Client: The target is a predicted enzyme of the cupin superfamily from Serpentinimonas maccroryi: MSEHDLFRFGPLPSGEPELSRPRRDRRIAGLPLRQTWDLLDAPLQGARTFSTGLWRCEVGEWAIAFGPTEREVFTVLEGRCRIRRDDGSHVEAGPGQTIHIPPGFTGSFQVLEAVLKVYVIVE

The starting nanobody, numbered sequentially, is: DVQLQASGGGSVQAGGSLRLSCVASQNVFILYKSGWYRQVPGSQRERVALITSSGVIAAGSVEGRFTISRDNAKNSIYLQMNNLKPEDSAVYYCRAKNADPYWGQGTQVTVSS

In silico complex, binder last:
Amino acid sequence: MSEHDLFRFGPLPSGEPELSRPRRDRRIAGLPLRQTWDLLDAPLQGARTFSTGLWRCEVGEWAIAFGPTEREVFTVLEGRCRIRRDDGSHVEAGPGQTIHIPPGFTGSFQVLEAVLKVYVIVE
Amino acid sequence: DVQLQASGGGSVQAGGSLRLSCVASQNVFILYKSGWYRQVPGSQRERVALITSSGVIAAGSVEGRFTISRDNAKNSIYLQMNNLKPEDSAVYYCRAKNADPYWGQGTQVTVSS
Repeated sequence: MSEHDLFRFGPLPSGEPELSRPRRDRRIAGLPLRQTWDLLDAPLQGARTFSTGLWRCEVGEWAIAFGPTEREVFTVLEGRCRIRRDDGSHVEAGPGQTIHIPPGFTGSFQVLEAVLKVYVIVE
Repeated sequence: DVQLQASGGGSVQAGGSLRLSCVASQNVFILYKSGWYRQVPGSQRERVALITSSGVIAAGSVEGRFTISRDNAKNSIYLQMNNLKPEDSAVYYCRAKNADPYWGQGTQVTVSS
């Protein structure tokens, strides 16, 4: 897929995903399998990238720490999740709702009901 | 979990070349966004070059002197550094990242005039 192409994707993923589980020292609950369909990567200035795709994840929770220029916007298509702050507060999203995770964020990603999301990440 | 080992640093005179290597304990560079960073004492790590799982390259401001590449058969990424300048002296780190980052231990590059 060229970064210059106009294309449509979703809501259902197709093809083989990248599989992963949270890094051992970041696991808080469960051993959730994460499936990533990274559909477009594009270069940006300053050795940065734009990425978008689809993602599934089982119930679980793991710590996240976003880099100083890393930003994510995602919309939940199925399931339910929370982005938890270090102070214990959170933002929750279910189907049709969108979360923004800002640069430098630290906290956790908690999947309450198995999630399908569409994401955009700049790093 | 994934382990990364960076190597190939050393001392070189200005105008010289070095090739850095980073080998992974698992076949992750075909799956993960990967790249090279550098750091001088007292500064934040600076991104030098990234390569995505799909092969898209995003390079930093090194005037086209550095080239990132990947060899999937060797579970490795490389940084070819040409026309080195004293300001390129730093510890160079490789990184691979899915949702989680994995860092190598770094390799020192020292460029003398």

Consultant: Every structure and effect on binding here comes from computation, not experiment.

Client: The binder's L31 rests against target E18, and its S53 grazes target D38 and D41. Is L31->I with S53->I likely to harm binding?

Consultant: Yes, likely harmful, so the start remains the baseline. Both isoleucines keep those contacts, but binder T52 and S54 lose hydrogen bonds to target D41, perhaps outweighing binder K33's new salt bridge there.

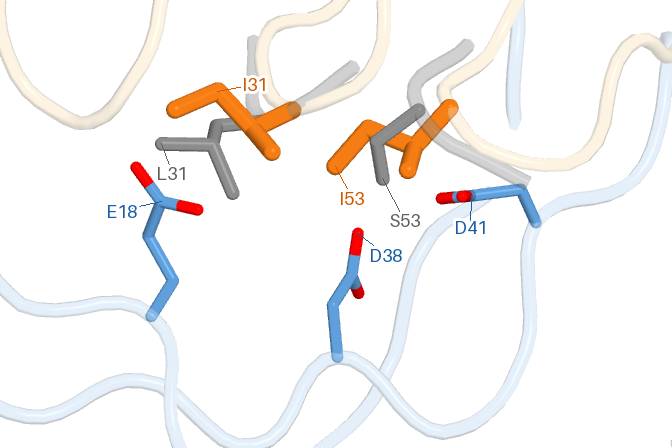
L31->I and S53->I near target E18, D38 and D41, with old side chains gray, new ones orange and target residues blue. The close-ups each come from a single predicted structure, whose polar contacts are dashed; only those that persist from model to model count as bonds in the text.

Client: Binder D100 salt-bridges target R26 and R34 and hydrogen-bonds to R23's backbone. Gain, loss or no change from D100->S with L31->I?

Consultant: A large predicted loss, with no reliable pose. Serine probably cannot replace a negative charge among arginines, though L31->I may contribute.

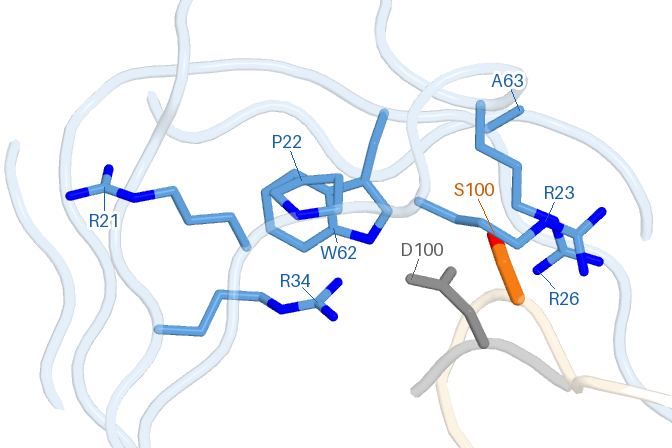
D100->S overlaid on the baseline pose, near target R23, R26 and R34.

Client: Binder L50 contacts target A47, and binder I57 skims target P43. Does L50->R with I57->V weaken or strengthen the association?

Consultant: It is predicted to weaken it greatly, leaving the placement uncertain. The new arginine might be repelled by target R48.

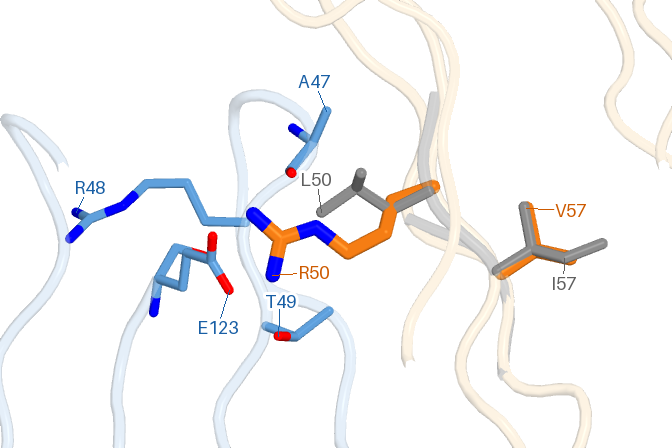
L50->R and I57->V overlaid on the baseline pose, near target A47, R48 and T49.

Client: Binder Y102 leans on target R23. Is Y102->D with L50->F likely to be harmful?

Consultant: Yes, likely very harmful. No dependable complex emerges; losing tyrosine's packing or crowding target A47 could be responsible.

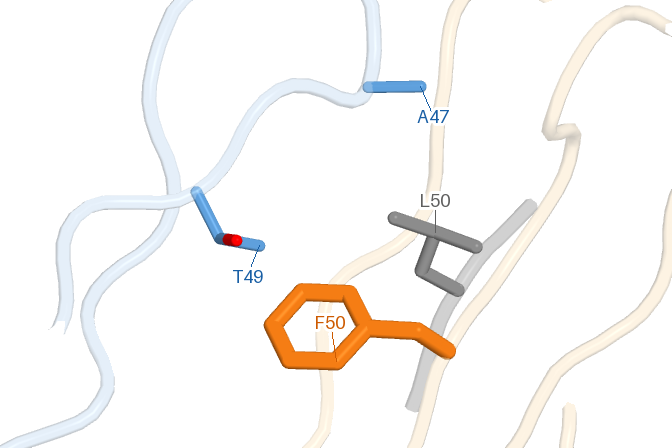
L50->F beside target A47 and T49.

Client: Binder A59 shares a backbone hydrogen bond with target A47. Gain, loss or no change from A59->V with Y102->R?

Consultant: A large computed loss. The geometry is unresolved, but arginine beside target R23 would bring like charges together.

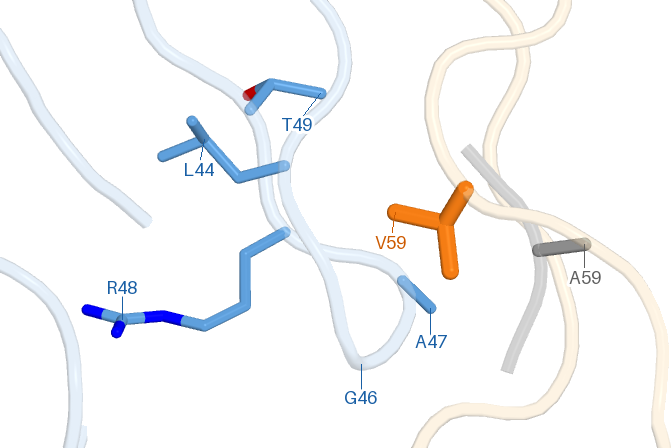
A59->V overlaid on the baseline pose, near target G46, A47 and R48.

Client: Binder K97 salt-bridges target E70. Does K97->Y with I57->R weaken or strengthen binding?

Consultant: It weakens predicted binding sharply, with no trustworthy pose. Tyrosine cannot keep that charge pair, although either substitution could be at fault.

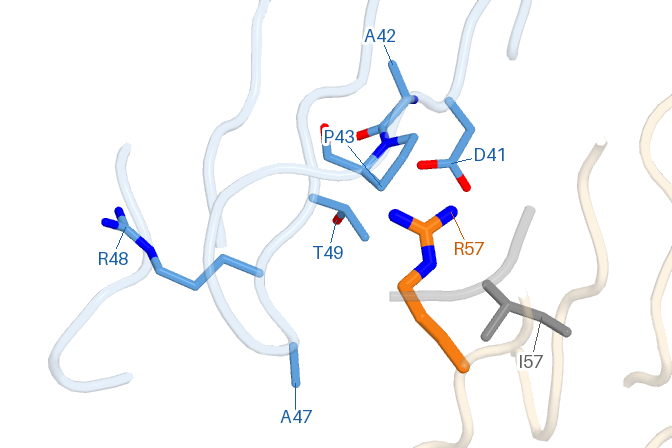
I57->R near target D41, P43 and R48.

Client: Binder P101 touches target R26, and its backbone hydrogen-bonds to target R23. Is P101->L with S53->A likely to hurt?

Consultant: Yes, likely badly. The binder cannot be placed with confidence. Proline's rigidity may hold the CDR3 loop against these arginines.

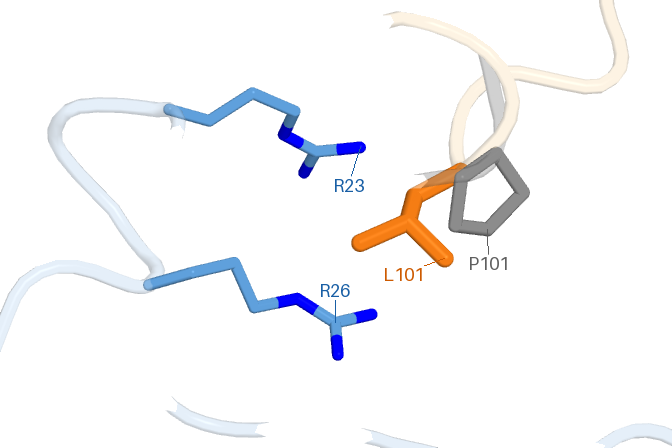
P101->L beside target R23 and R26.

Client: Binder T52 hydrogen-bonds to target D41. Gain, loss or no change from T52->R with P101->V?

Consultant: A large predicted loss, again without a clear pose. Removing proline is a shared suspect, but arginine may also be too bulky.

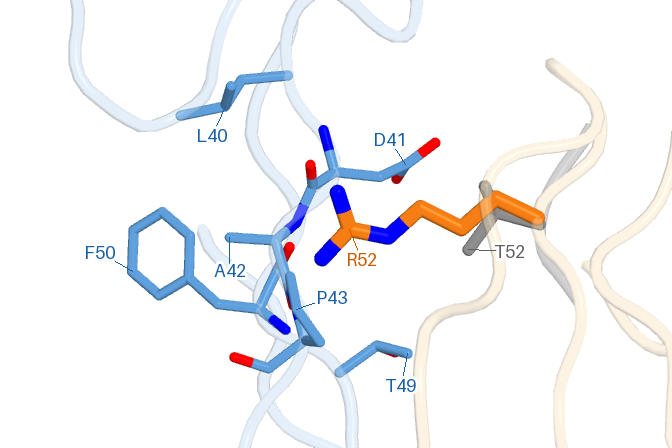
T52->R overlaid on the baseline pose, near target D41, A42 and P43.

Client: Binder N98 lightly touches target E18, S20 and R34. Does N98->A with I57->M weaken or strengthen the association?

Consultant: It greatly weakens it in the model. Methionine settles against target P43 and alanine only grazes E18, while binder L31 loses target E18 and binder K33 its bond to target T49. Those losses may outweigh the new packing.

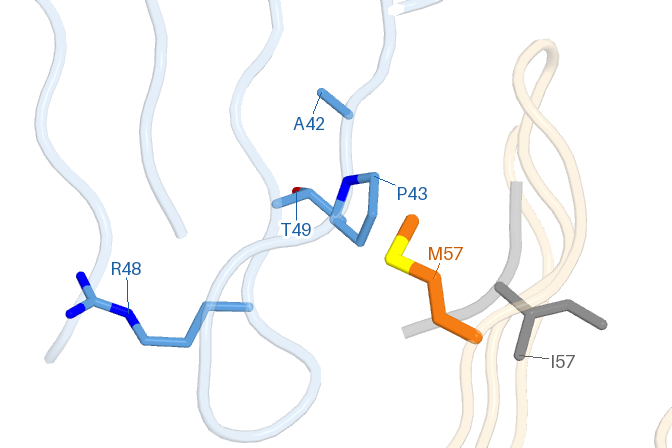
I57->M near target A42 and P43.

Client: Binder K33 bonds to target T49 and E123, and binder A58 lies against target P43 and A47. Is K33->I with A58->Y likely to be harmful?

Consultant: Yes, likely very harmful. Isoleucine meets target D41, which loses hydrogen bonds from binder T52 and S54 while gaining a backbone one, and tyrosine skims target A47. Removing lysine's charge from acidic surroundings is a plausible cause.

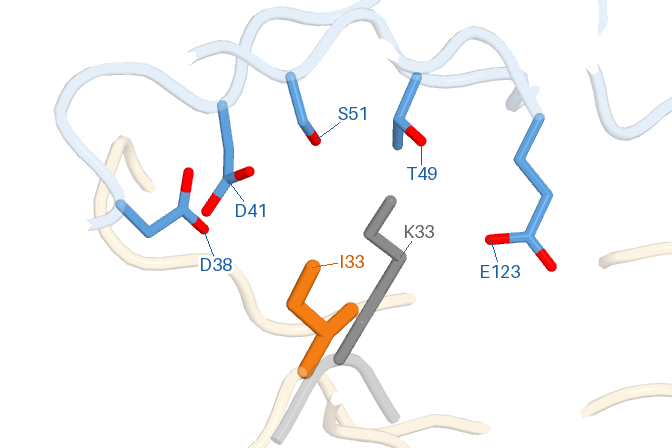
K33->I among target D38, D41, T49 and E123.

Client: Binder R95 salt-bridges target E123. Gain, loss or no change from R95->K with D100->I?

Consultant: A large predicted loss, with no credible pose. Lysine keeps its position's charge, so suspicion falls more on losing D100.

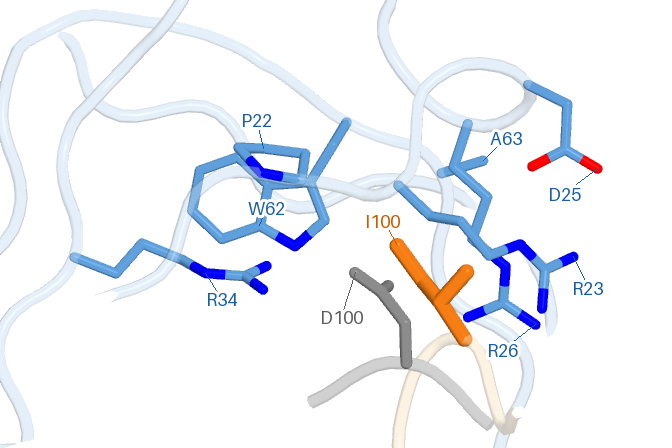
D100->I overlaid on the baseline pose, near target R23, R26 and R34.

Client: Binder A99 just reaches target R26 and R34. Does A99->D with S53->R weaken or strengthen binding?

Consultant: It strengthens predicted binding, and this design becomes the baseline. D99 salt-bridges target R34 and hydrogen-bonds to S20 and W55, while R53 grazes the target's acidic E18 and D38. Better charge matching may outweigh hydrogen bonds lost at target D41.

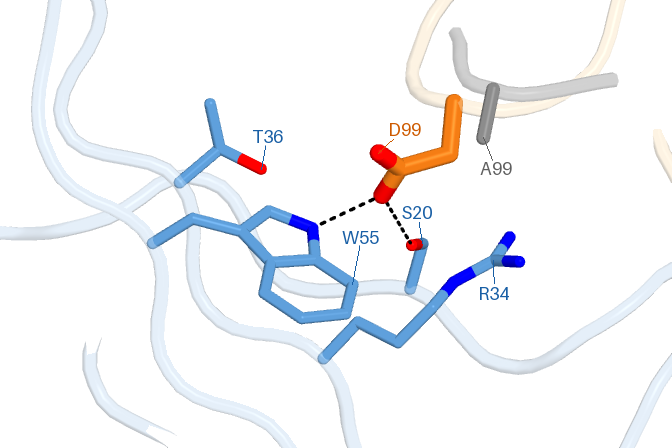
A99->D among target S20, R34 and W55.

Client: Binder I30 has no steady contact, and binder A58 now rests on target P43. Is I30->S with A58->Y likely to be harmful?

Consultant: No, likely beneficial, and both carry forward. S30 still lacks steady contact and Y58 only brushes target A47. The benefit may be indirect: binder R47 gains a hydrogen bond to target T49, and binder I57 replaces V56 against target P43.

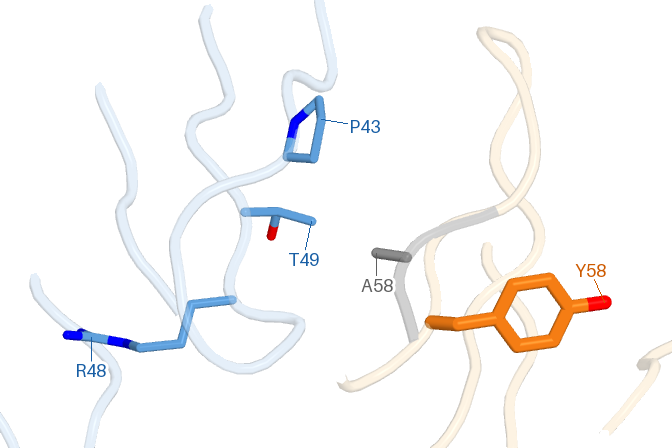
A58->Y near target P43, R48 and T49.

Client: Binder K33 now bonds to target D38, D41 and S51, while binder S54 skims target M1, L40 and D41. Gain, loss or no change from K33->I with S54->L?

Consultant: A large computed loss. Leucine contacts target M1 and L40, but isoleucine hardly reaches the two aspartates. Losing both salt bridges is the likelier cause.

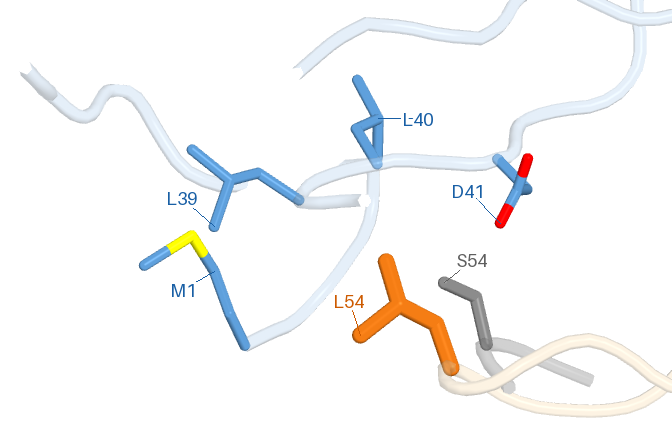
S54->L near target M1, L40 and D41.

Client: Binder N98 now sits against target S20. Does N98->T with D100->L weaken or strengthen the association?

Consultant: It is expected to weaken it severely, and no pose is reliable. Leucine offers the target's arginines no countercharge.

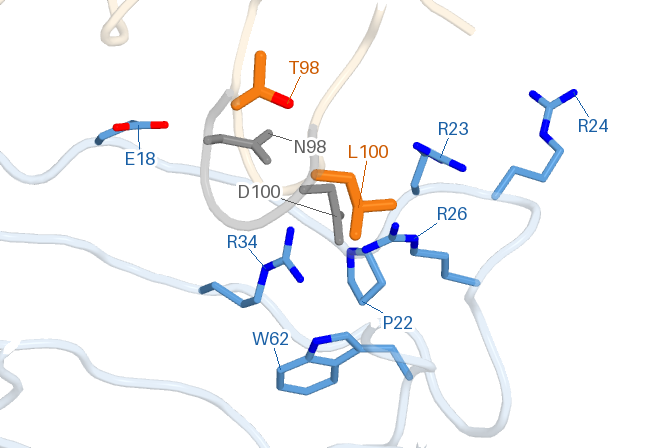
D100->L and N98->T overlaid on the baseline pose, near target E18, R23, R26 and R34.

Client: Is D100->H, at those same arginines, likely to be harmful alongside L31->I?

Consultant: Yes, likely very harmful, with the docking uncertain. Histidine is polar but not negative, again suggesting that charge matters.

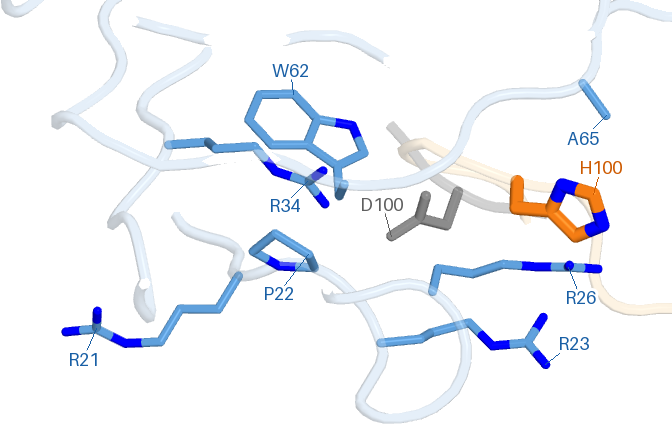
D100->H near target R23, R26 and R34.

Client: Binder D99 bonds to target R34 and W55. Gain, loss or no change from D99->V with N98->G?

Consultant: Essentially no predicted change, so the baseline stays. Valine still packs against target R34, glycine grazes E18, and binder Y32 gains a hydrogen bond to target L19's backbone. D99's salt bridge seems dispensable in this pairing.

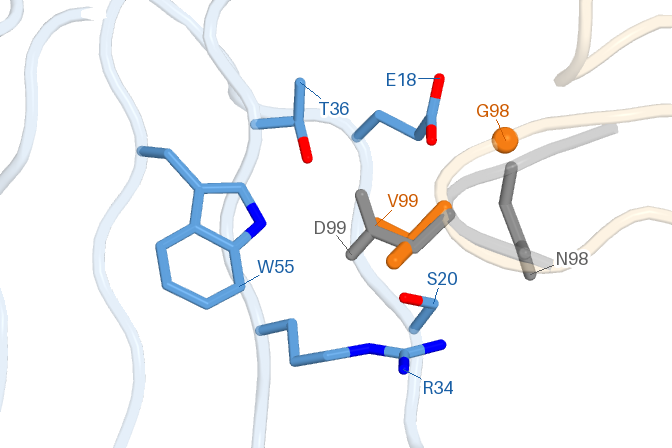
D99->V and N98->G near target E18, S20, R34 and W55.

Client: Binder A59 now skims target G46 and A47. Does A59->D with D99->R weaken or strengthen binding?

Consultant: It weakens modelled binding. D59 keeps those faint contacts, while R99 lies against target R34 and near K117, where repulsion is plausible.

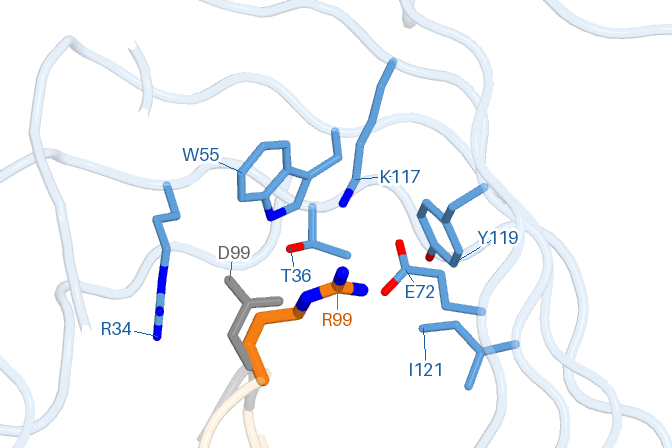
D99->R near target R34, W55 and K117.

Client: Is S54->L, near target L40, likely to be harmful with N98->S, beside target S20?

Consultant: No, likely beneficial, and both are kept. Leucine nestles against target D38, L39 and L40, serine makes only light contacts, and the framework's contacts shift around target A47. Added packing may help, with binder K33 intact this time, but neither substitution is isolated.

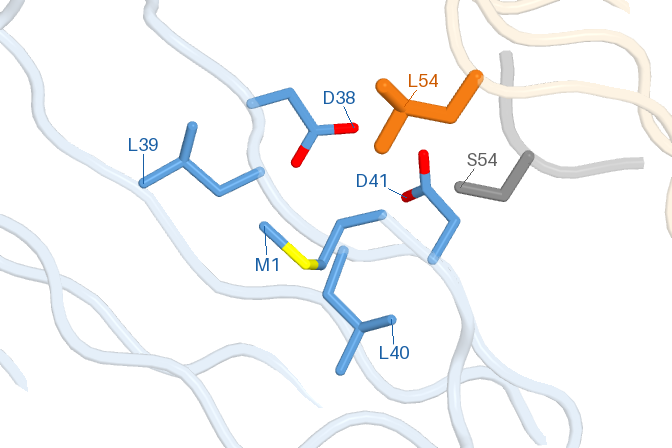
S54->L beside target D38, L39 and L40.

Client: Which design is best overall?

Consultant: That one, combining I30->S, S53->R, S54->L, A58->Y, N98->S and A99->D. It is predicted to bind far better than the start, with a confidently modelled interface: DVQLQASGGGSVQAGGSLRLSCVASQNVFSLYKSGWYRQVPGSQRERVALITRLGVIYAGSVEGRFTISRDNAKNSIYLQMNNLKPEDSAVYYCRAKSDDPYWGQGTQVTVSS

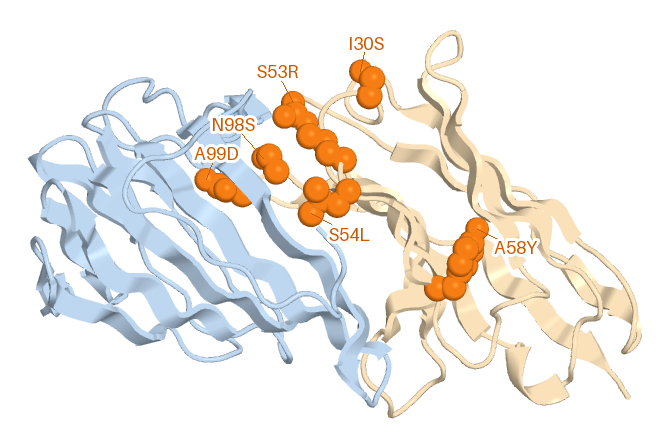
The final complex, with the target pale blue, the binder pale orange and the substituted side chains as orange spheres.

Client: What does this target want from a binder?

Consultant: The predictions favor matching two charged patches. The target's R23, R26 and R34 suit a negative D100, followed by rigid P101 and aromatic Y102. Its acidic D38, D41, E70 and E123 suit the binder's positive K33, R95 and K97. Around these, the favored design has leucine at 54 for packing, arginine at 53 near target E18, and aspartate at 99, where valine also appears tolerated.

They disfavor uncharged replacements for D100, isoleucine at 33, arginine at 99, and replacing L50, P101 or Y102. Because the substitutions come in pairs, each single-position preference remains an inference.